Design review of a minibinder against a Sphingomonas STAS/SEC14 domain-containing protein

Target sequence: MSSANYSIDVDPSRDLVRVRLSGFFTTEEIDHFEAELQREHRRLGCSRRGGPLTLNDLTGMSIQSQEVLARWDEFLRNPTHRSRRLALVVASALGRMQLQRIIGDRNARVFTDATEAEEWLFSGGEASAS

Starting binder sequence: NRRSLLRKYRLDEFSDEELREALKEAYEKKDKIWDEYMALQKMLLENENLSEEEVKKIKKKMAKLDEIAEDLVEYVTEIKEYMESR

Here is the predicted structure of the unmutated complex.
Amino acid sequence: MSSANYSIDVDPSRDLVRVRLSGFFTTEEIDHFEAELQREHRRLGCSRRGGPLTLNDLTGMSIQSQEVLARWDEFLRNPTHRSRRLALVVASALGRMQLQRIIGDRNARVFTDATEAEEWLFSGGEASAS
Amino acid sequence: NRRSLLRKYRLDEFSDEELREALKEAYEKKDKIWDEYMALQKMLLENENLSEEEVKKIKKKMAKLDEIAEDLVEYVTEIKEYMESR
């Protein structure tokens, strides 16, 4: 069963990748999204800069199964598509707790408001919350 | 607000070990709520024959779980901030 949707919008002038995810994902749909994201990272040529600035809008995501959560955890840990700053926007408290547990020592932060997330992404060099 | 939350959760009465255990317990509760929420969400998506009353009951349970999750987020946040501020 699947209702997954995603979009990837790139702004090269700001080295920014905007991702929107919604619905229920299968592991196959995550694989497909990951491949598309890696293509966009290659087009940006951002690897030498430690990856792009990334805004991940997760407000449309349903609560995922435990098996799919494990796959999302692998996705977030994959250095091939690493971001040098990562903002994650999530609506649910459950989602916020899950993301905060798995973010680790990445330069990443969880928000409930996209405007706040964008402000943080472009603030340059402020200490990340952990 | 912060002093009100510190008082509400009585965090200054906890040892470091008790604070770490409280975090672990909060995430265990979150995982149980996660599974329960996901099951209810799946029921709504897969059962198109549910009555209006059955849908309302399921959504009410999901809203209650969201409420508990918000309380857990507040609690975990205060624990982490207290531990970092000491």
């Amino acid at each position: 069963m699947s209702s997954a949707n995603y979009s990837i919008d790139v702004d090269p002038s700001r080295d920014l990748v905007r991702v929107r995810l919604s619905g229920f994902f299968t592991t196959e749909e995550i694989d497909h999204f990951e491949a598309e994201l890696q293509r966009e990272h290659r087009r940006l040529g951002c690897s030498r800069r430690g990856g792009p600035l990334t805004l991940n809008d997760l407000t449309g995501m349903s609560i995922q199964s435990q098996e799919v959560l494990a796959r999302w955890d692998e996705f977030l840990r994959n250095p091939t598509h690493r971001s040098r700053r990562l903002a994650l926007v999530v609506a649910s408290a459950l989602g916020r707790m899950q993301l905060q547990r798995i973010i680790g020592d990445r330069n990443a932060r969880v928000f409930t408001d996209a405007t706040e997330a964008e402000e943080w992404l472009f603030s340059g060099g402020e200490a990340s919350a952990s | 607000n912060r002093r009100s939350l510190l008082r509400k959760y009585r965090l200054d009465e906890f040892s470091d070990e008790e604070l770490r255990e409280a975090l672990k317990e909060a995430y265990e509760k979150k995982d149980k709520i996660w599974d329960e929420y996901m099951a209810l969400q799946k029921m709504l998506l897969e059962n198109e024959n549910l009555s209006e009353e059955e849908v309302k009951k399921i959504k009410k349970k999901m809203a209650k779980l969201d409420e508990i999750a918000e309380d857990l987020v507040e609690y975990v946040t205060e624990i982490k901030e207290y531990m970092e501020s000491r």

The target is a STAS/SEC14 domain-containing protein from Sphingomonas, possibly one domain of it. The starting 86-residue binder meets it with its second and third helices. The second lies across target Phe24, the Ile63 to Ser65 loop and neighbouring helical residues, while the third covers target Ala93, Leu94 and Met97. Target Arg96 and Arg101 form salt bridges with binder Glu70 and Asp31, respectively.

All structures and binding outcomes here are computed predictions, and none has been measured. Each mutant is built on the current lead, the best design so far, and compared with it. Mutations always refer to the binder.

1. Lys42→Asn/Glu70→Asp/Glu84→Leu ranks lower, and the starting design remains the lead. Beforehand, Glu70 packs on target Ala93 and pairs with Arg96, Lys42 has no steady partner, and Glu84 grazes target Ser130. The mutant cannot be placed confidently on the target, so its contacts offer no explanation.

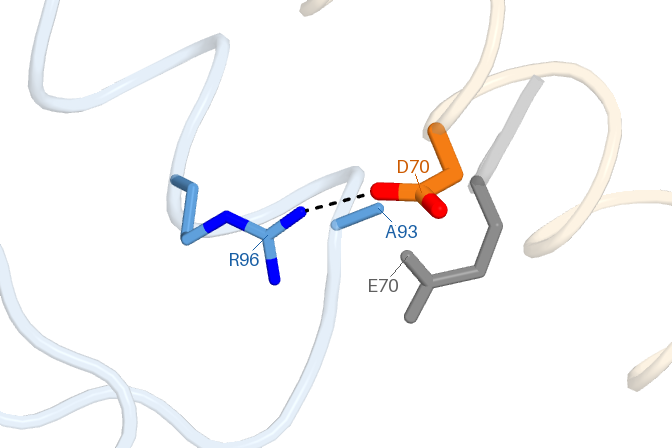
Glu70→Asp beside target Ala93 and Arg96, with the old side chain gray, the new one orange and target residues blue. Only one of the repeated predictions is pictured each time, with dashes for its possible hydrogen bonds; the description keeps to bonds found in a majority of the models.

2. Trp34→Met/Tyr37→Ala improves the modelled interface and becomes the current lead. On the second helix, Trp34 contacts target Ile63, Gln64, Leu69, Leu94 and Gln98, whereas Met34 lies against Leu94, Met97, Gln98 and Arg101. Ala37 keeps target Leu94 but releases Ile63. The binder shifts, losing Tyr27's packing and Lys30's hydrogen bond, while its Asp66 gains hydrogen bonds to the backbone of target Ala93 and Leu94. Removing two bulky rings may let the helices settle better, though neither mutation is tested alone.

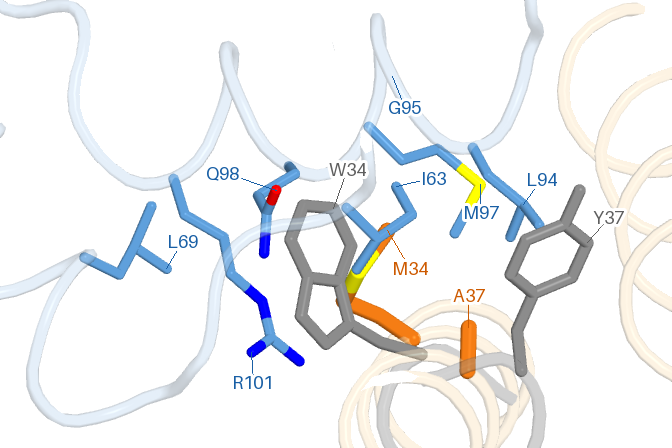
Trp34→Met/Tyr37→Ala with target Ile63, Leu69, Leu94, Met97, Gln98 and Arg101.

3. Lys30→Gln/Leu44→Val/Leu45→Tyr is expected to be a much stronger binder and takes over as lead. Gln30 keeps the packing on target Met97 and adds a hydrogen bond to Gln100, while removing a positive charge near target Arg101. Tyr45 puts a ring against target Phe24, where leucine also packs, and Val44 gives up a faint contact with target Met1. Binder Tyr27 also regains target Arg101. Position 30 is a plausible contributor, but the credit belongs to the set.

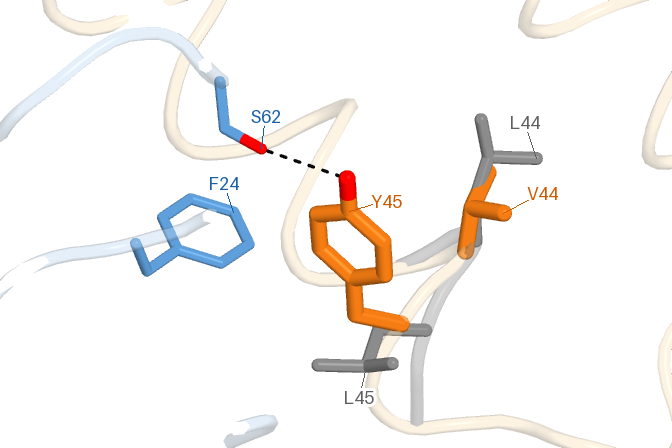
Leu45→Tyr and Leu44→Val near target Phe24 and Ser62, with the old binder laid onto the new pose.

4. Glu70→Gln leaves the modelled interaction essentially unchanged, so the lead stays. The neutral amide still packs on target Ala93 but forms no salt bridge with Arg96. That charge pair apparently contributes little.

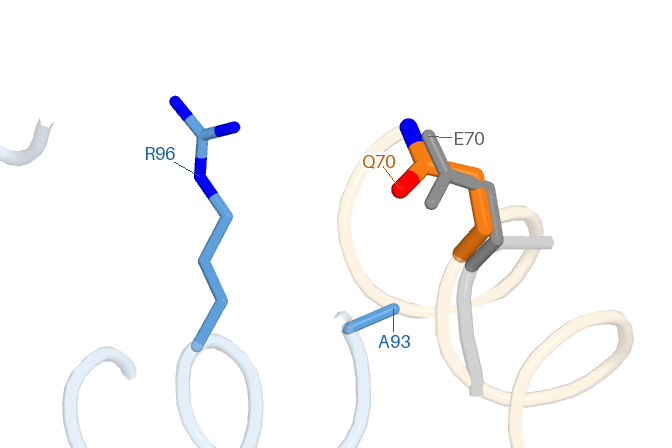
Glu70→Gln beside target Ala93 and Arg96.

5. Leu72→Val is expected to hurt and is dropped. On the third helix, leucine reaches target Met97, while the shorter valine only brushes Gln100. Binder Leu65 and Ala69 also lose their packing on target Leu94 and Met97, respectively, suggesting that this helix sits less snugly on the hydrophobic patch.

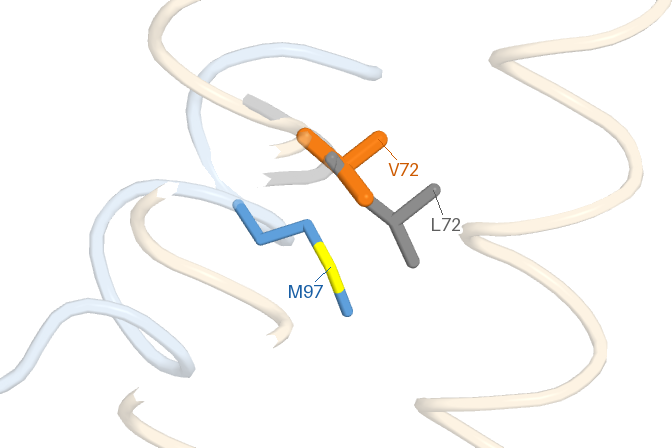
Leu72→Val beside target Met97.

6. Asp66→Phe/Val76→Ala/Lys80→Gly ranks far lower and is discarded. In the lead, Asp66 hydrogen-bonds to the backbone of target Ala93 and Leu94, Val76 packs on target Gln100, and Lys80 lightly touches it. No reliable pose emerges for the mutant. Phenylalanine cannot replace aspartate's hydrogen bonds and glycine tends to loosen helices, but the cause is unresolved.

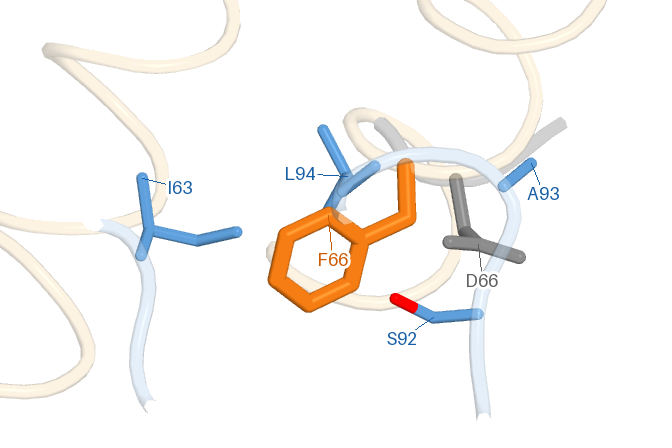
Asp66→Phe near target Ile63, Ser92, Ala93 and Leu94, with the mutant laid onto the earlier design's pose.

7. Asp35→Glu/Lys42→Leu ranks level with the current lead, which is retained. Asp35 has only a glancing contact with target Gln66, and Glu35 has no steady one. Position 42 lacks a lasting partner either way, so there seems little to gain or lose.

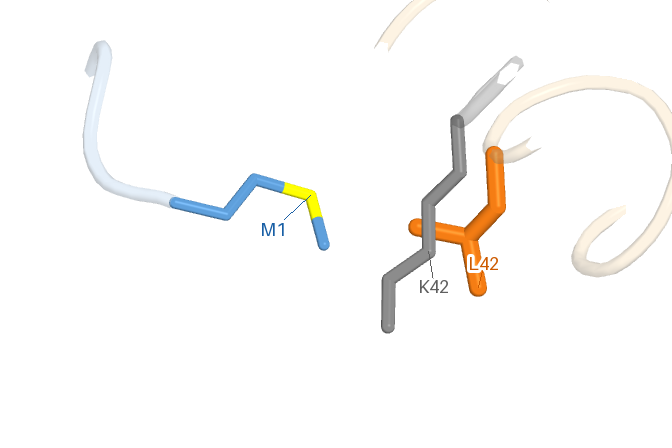
Lys42→Leu near target Met1.

8. With Gln30→Asn, the modelled interaction gets much weaker, and glutamine stays. Asparagine still packs on target Met97 but loses the hydrogen bond to Gln100, probably because it is one methylene shorter. The disturbance spreads: binder Val73 and Gln41 lose hydrogen bonds to target Gln100 and Ile63, respectively, and binder Met38 leaves target Phe24.

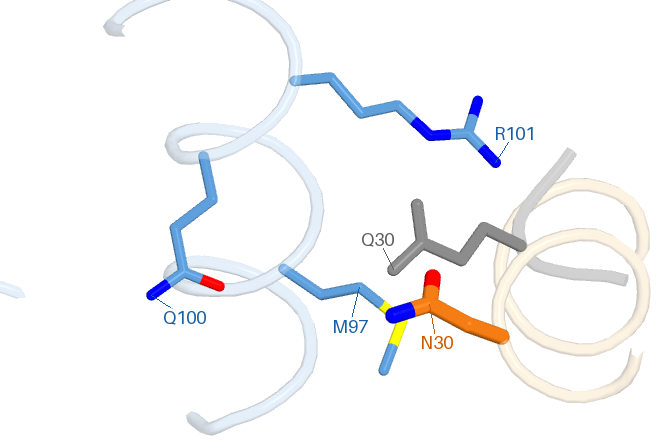
Gln30→Asn with target Met97, Gln100 and Arg101.

9. Val76→Tyr makes the modelled interface deteriorate sharply and is not kept. Valine packs on target Gln100, but tyrosine finds no steady partner. Binder Gln30 loses its bond to that same glutamine, and binder Tyr27 separates from target Arg101. The large ring may be incompatible with the close fit at this end of the site.

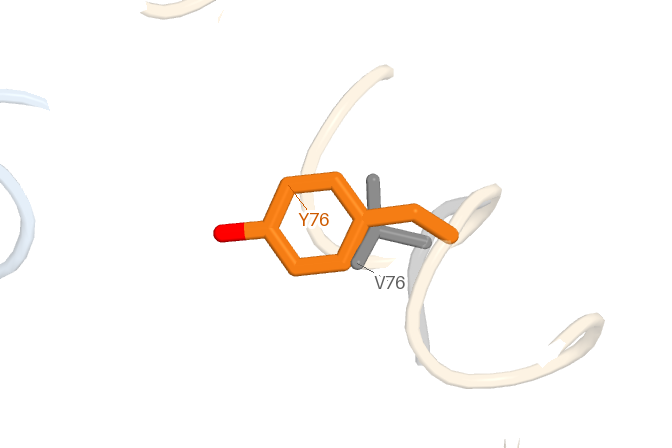
Val76→Tyr, with the old binder laid onto the new pose and no target residue close enough to draw.

10. Glu46→Arg/Val73→Ala/Thr77→Ser is expected to be a weaker binder, leaving the lead in place. Position 46 has no steady contact in either form. Val73 packs on target Met97 and Gln100, and both its backbone and Thr77 hydrogen-bond to Gln100. The smaller replacements keep none of this, and binder Gln30 also lets go of Gln100. Trimming the third helix is the likelier cause, though it is not isolated.

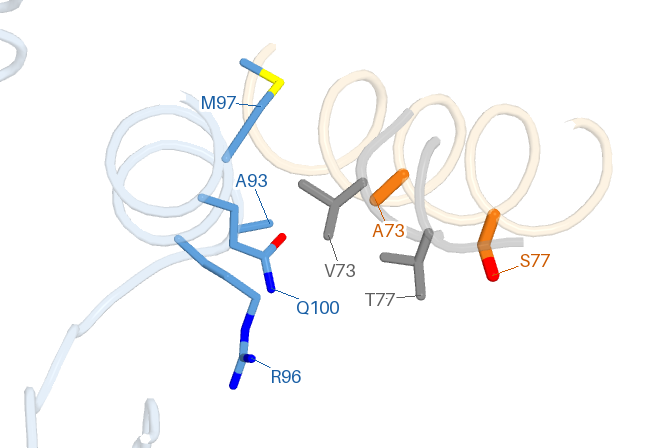
Val73→Ala/Thr77→Ser with target Ala93, Arg96, Met97 and Gln100.

11. Tyr27→Leu has no appreciable predicted effect and is not adopted. Leucine packs on target Arg101 as tyrosine does, and the hydrogen bond to it survives because it comes from the binder's backbone. The aromatic ring appears dispensable.

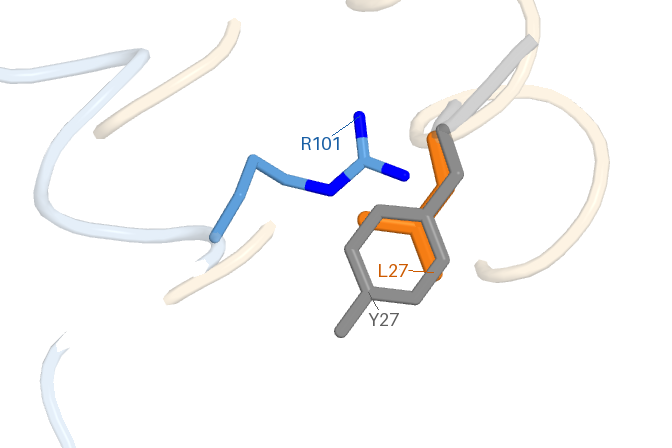
Tyr27→Leu beside target Arg101.

12. Gln41→Leu/Glu70→Trp weakens the modelled interaction greatly and is set aside. Leu41 keeps target Phe24 and Ile63 but loses Ser62, and cannot make glutamine's hydrogen bond to the Ile63 backbone. Trp70 trades the salt bridge with target Arg96 for packing on Ser92 and Thr112, while retaining Ala93. Binder Tyr27, Gln30 and Ile33 all lose contacts, so the added bulk may displace the binder, although either mutation could be responsible.

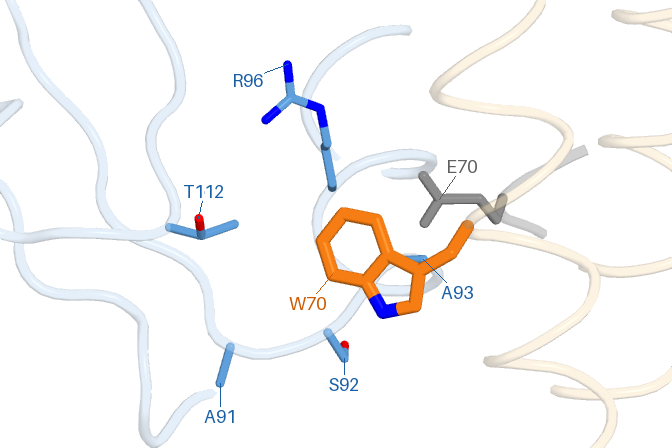
Glu70→Trp with target Ala91, Ser92, Ala93, Arg96 and Thr112.

13. Gln41→Met/Leu72→Ile/Val73→Leu ranks about even, and the lead is unchanged. Met41 retains only packing on target Ile63, Ile72 leaves target Met97, and Leu73 moves from target Gln100 toward Ala93 and Arg96 while keeping Met97. Binder Tyr27 and Gln30 lose their hydrogen bonds too. New packing by binder Met34, Met38 and Tyr45 may compensate, but the contacts do not clearly explain the tie.

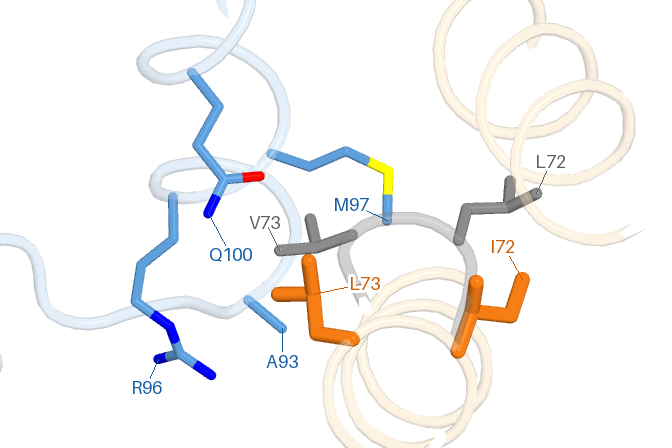
Val73→Leu/Leu72→Ile with target Ala93, Arg96, Met97 and Gln100.

14. Val73→Leu alone ranks lower and is not carried forward. Leucine again packs on target Ala93, Arg96 and Met97 and abandons Gln100. Binder Tyr27 and Gln30 lose their hydrogen bonds, and binder Leu72 comes off target Met97. Valine seems the better size in this setting, and the accompanying mutations in mutant 13 apparently offset the cost.

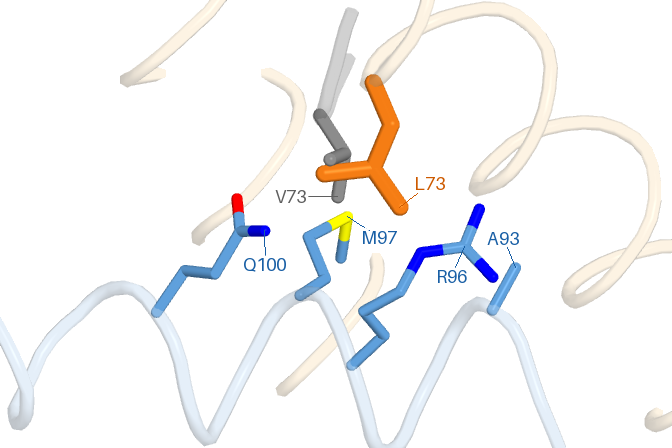
Val73→Leu with target Ala93, Arg96, Met97 and Gln100.

15. Arg3→Gln/Gln30→Glu/Met34→Leu is expected to bind about as well as the current lead, which stands. Position 3, on the first helix, has no steady target contact. Glu30 keeps target Met97 and exchanges the Gln100 hydrogen bond for a salt bridge with Arg101. Leu34 keeps target Met97 and Gln98, swapping Leu69 and Arg101 for Ile63. Unlike asparagine, glutamate preserves glutamine's length, which may explain its tolerance in this combination.

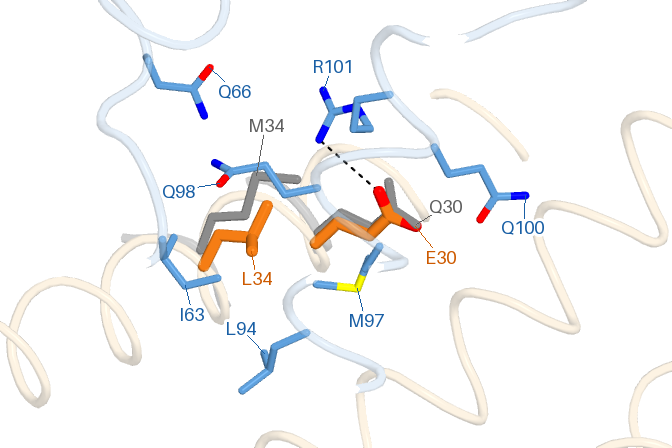
Met34→Leu/Gln30→Glu with target Ile63, Gln66, Leu94, Met97, Gln98, Gln100 and Arg101.

16. With Met62→Phe/Leu72→Arg/Thr77→Ile, the modelled interface deteriorates, and the lead holds. Phe62 packs on target Ile63 and Leu94, where methionine only skims Leu94. However, Arg72 loses target Met97, and Ile77 touches target Gln100 without threonine's hydrogen bond. Binder Gln30 and Val73 lose their bonds to Gln100 as well. These losses plausibly outweigh the new packing.

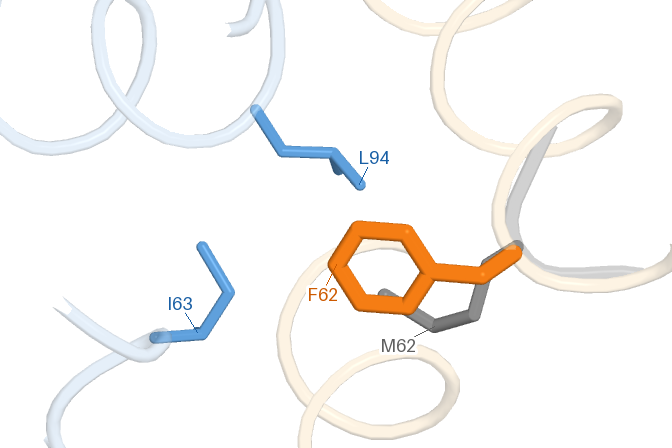
Met62→Phe beside target Ile63 and Leu94.

17. Glu70→Ala makes no real difference to the ranking, and glutamate is retained. Alanine makes only marginal contact with target Ala93 and Arg96. As with glutamine here, the result suggests that the salt bridge is optional.

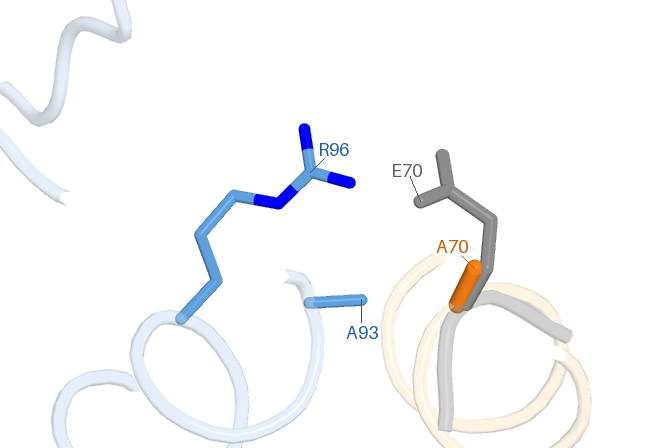
Glu70→Ala beside target Ala93 and Arg96.

18. Lys42→Leu alone is expected neither to help nor to hurt, and is left out. Neither side chain holds a steady target contact, so the added hydrophobicity seems to go unused, in agreement with mutant 7.

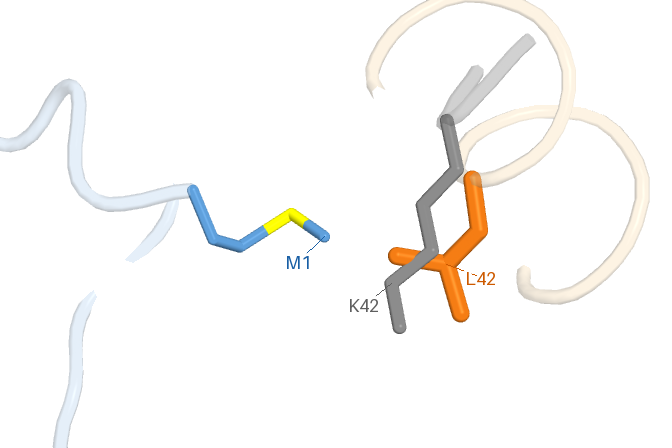
Lys42→Leu near target Met1.

19. Met38→His strengthens the modelled interaction and becomes the current lead. Histidine keeps methionine's packing on target Phe24 and Ile63, extends it to Gln64 and Ser65, and hydrogen-bonds to the Ile63 backbone. Binder Ala37, Lys42 and Tyr45 gain packing on target Ile63, Phe24 and Ser3, respectively, while binder Glu70 loses its salt bridge. A compact polar ring probably suits a loop that offers both greasy side chains and free backbone groups.

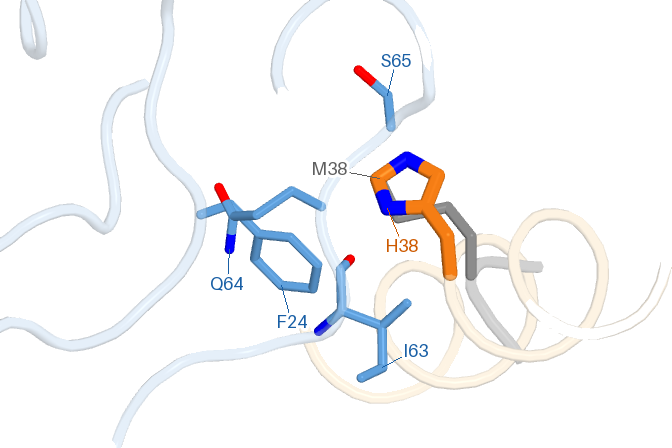
Met38→His with target Phe24, Ile63, Gln64 and Ser65.

Mutant 19 is the best design overall. It carries Lys30→Gln/Trp34→Met/Tyr37→Ala/Met38→His/Leu44→Val/Leu45→Tyr, has a confidently predicted interface, and is expected to be a much stronger binder than the starting design.

Final binder sequence: NRRSLLRKYRLDEFSDEELREALKEAYEKQDKIMDEAHALQKMVYENENLSEEEVKKIKKKMAKLDEIAEDLVEYVTEIKEYMESR

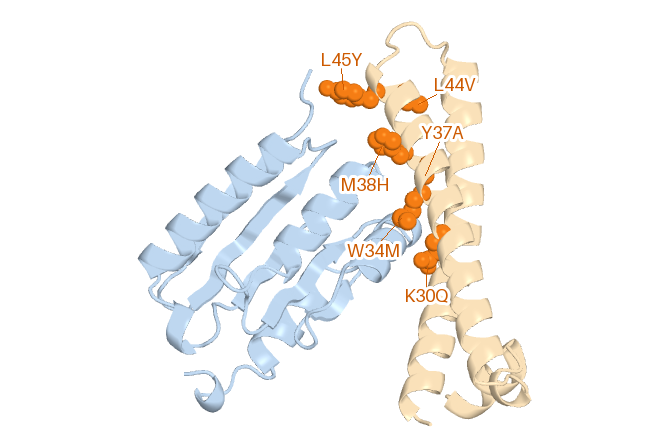
The whole final complex, with the target pale blue, the binder pale orange and side chains that differ from the start as orange spheres.

The predictions favor a hydrophobic centre with hydrogen bonds around its edges. Target Ala93, Leu94 and Met97 form that centre, covered by binder Ile33, Met34, Ala37, Leu65, Ala69, Leu72 and Val73. Modest aliphatic side chains suit it: methionine and alanine together outrank the aromatics at 34 and 37, while leucine at 72 and valine at 73 each outrank the single substitution tried. Binder Asp66 bonds to the target backbone alongside, though its contribution is never isolated.

At target Gln100 and Arg101, the predictions favor a polar side chain of glutamine's length at binder position 30 and compact Val76, with Thr77 and Asp31 supplying further polar contacts. At target Phe24 and Ile63, they favor binder His38, which both packs and bonds to the backbone, flanked by Gln41 and Tyr45. Binder positions 27, 42 and 70 offer some freedom, and pairing with target Arg96 appears unnecessary.

The clearest mutations to avoid are Gln30→Asn and Val76→Tyr, followed by Leu72→Val and Val73→Leu on its own. The predictions also disfavor trimming binder positions 73 and 77 and placing large aromatics at 66 or 70, although that evidence comes only from combined mutations.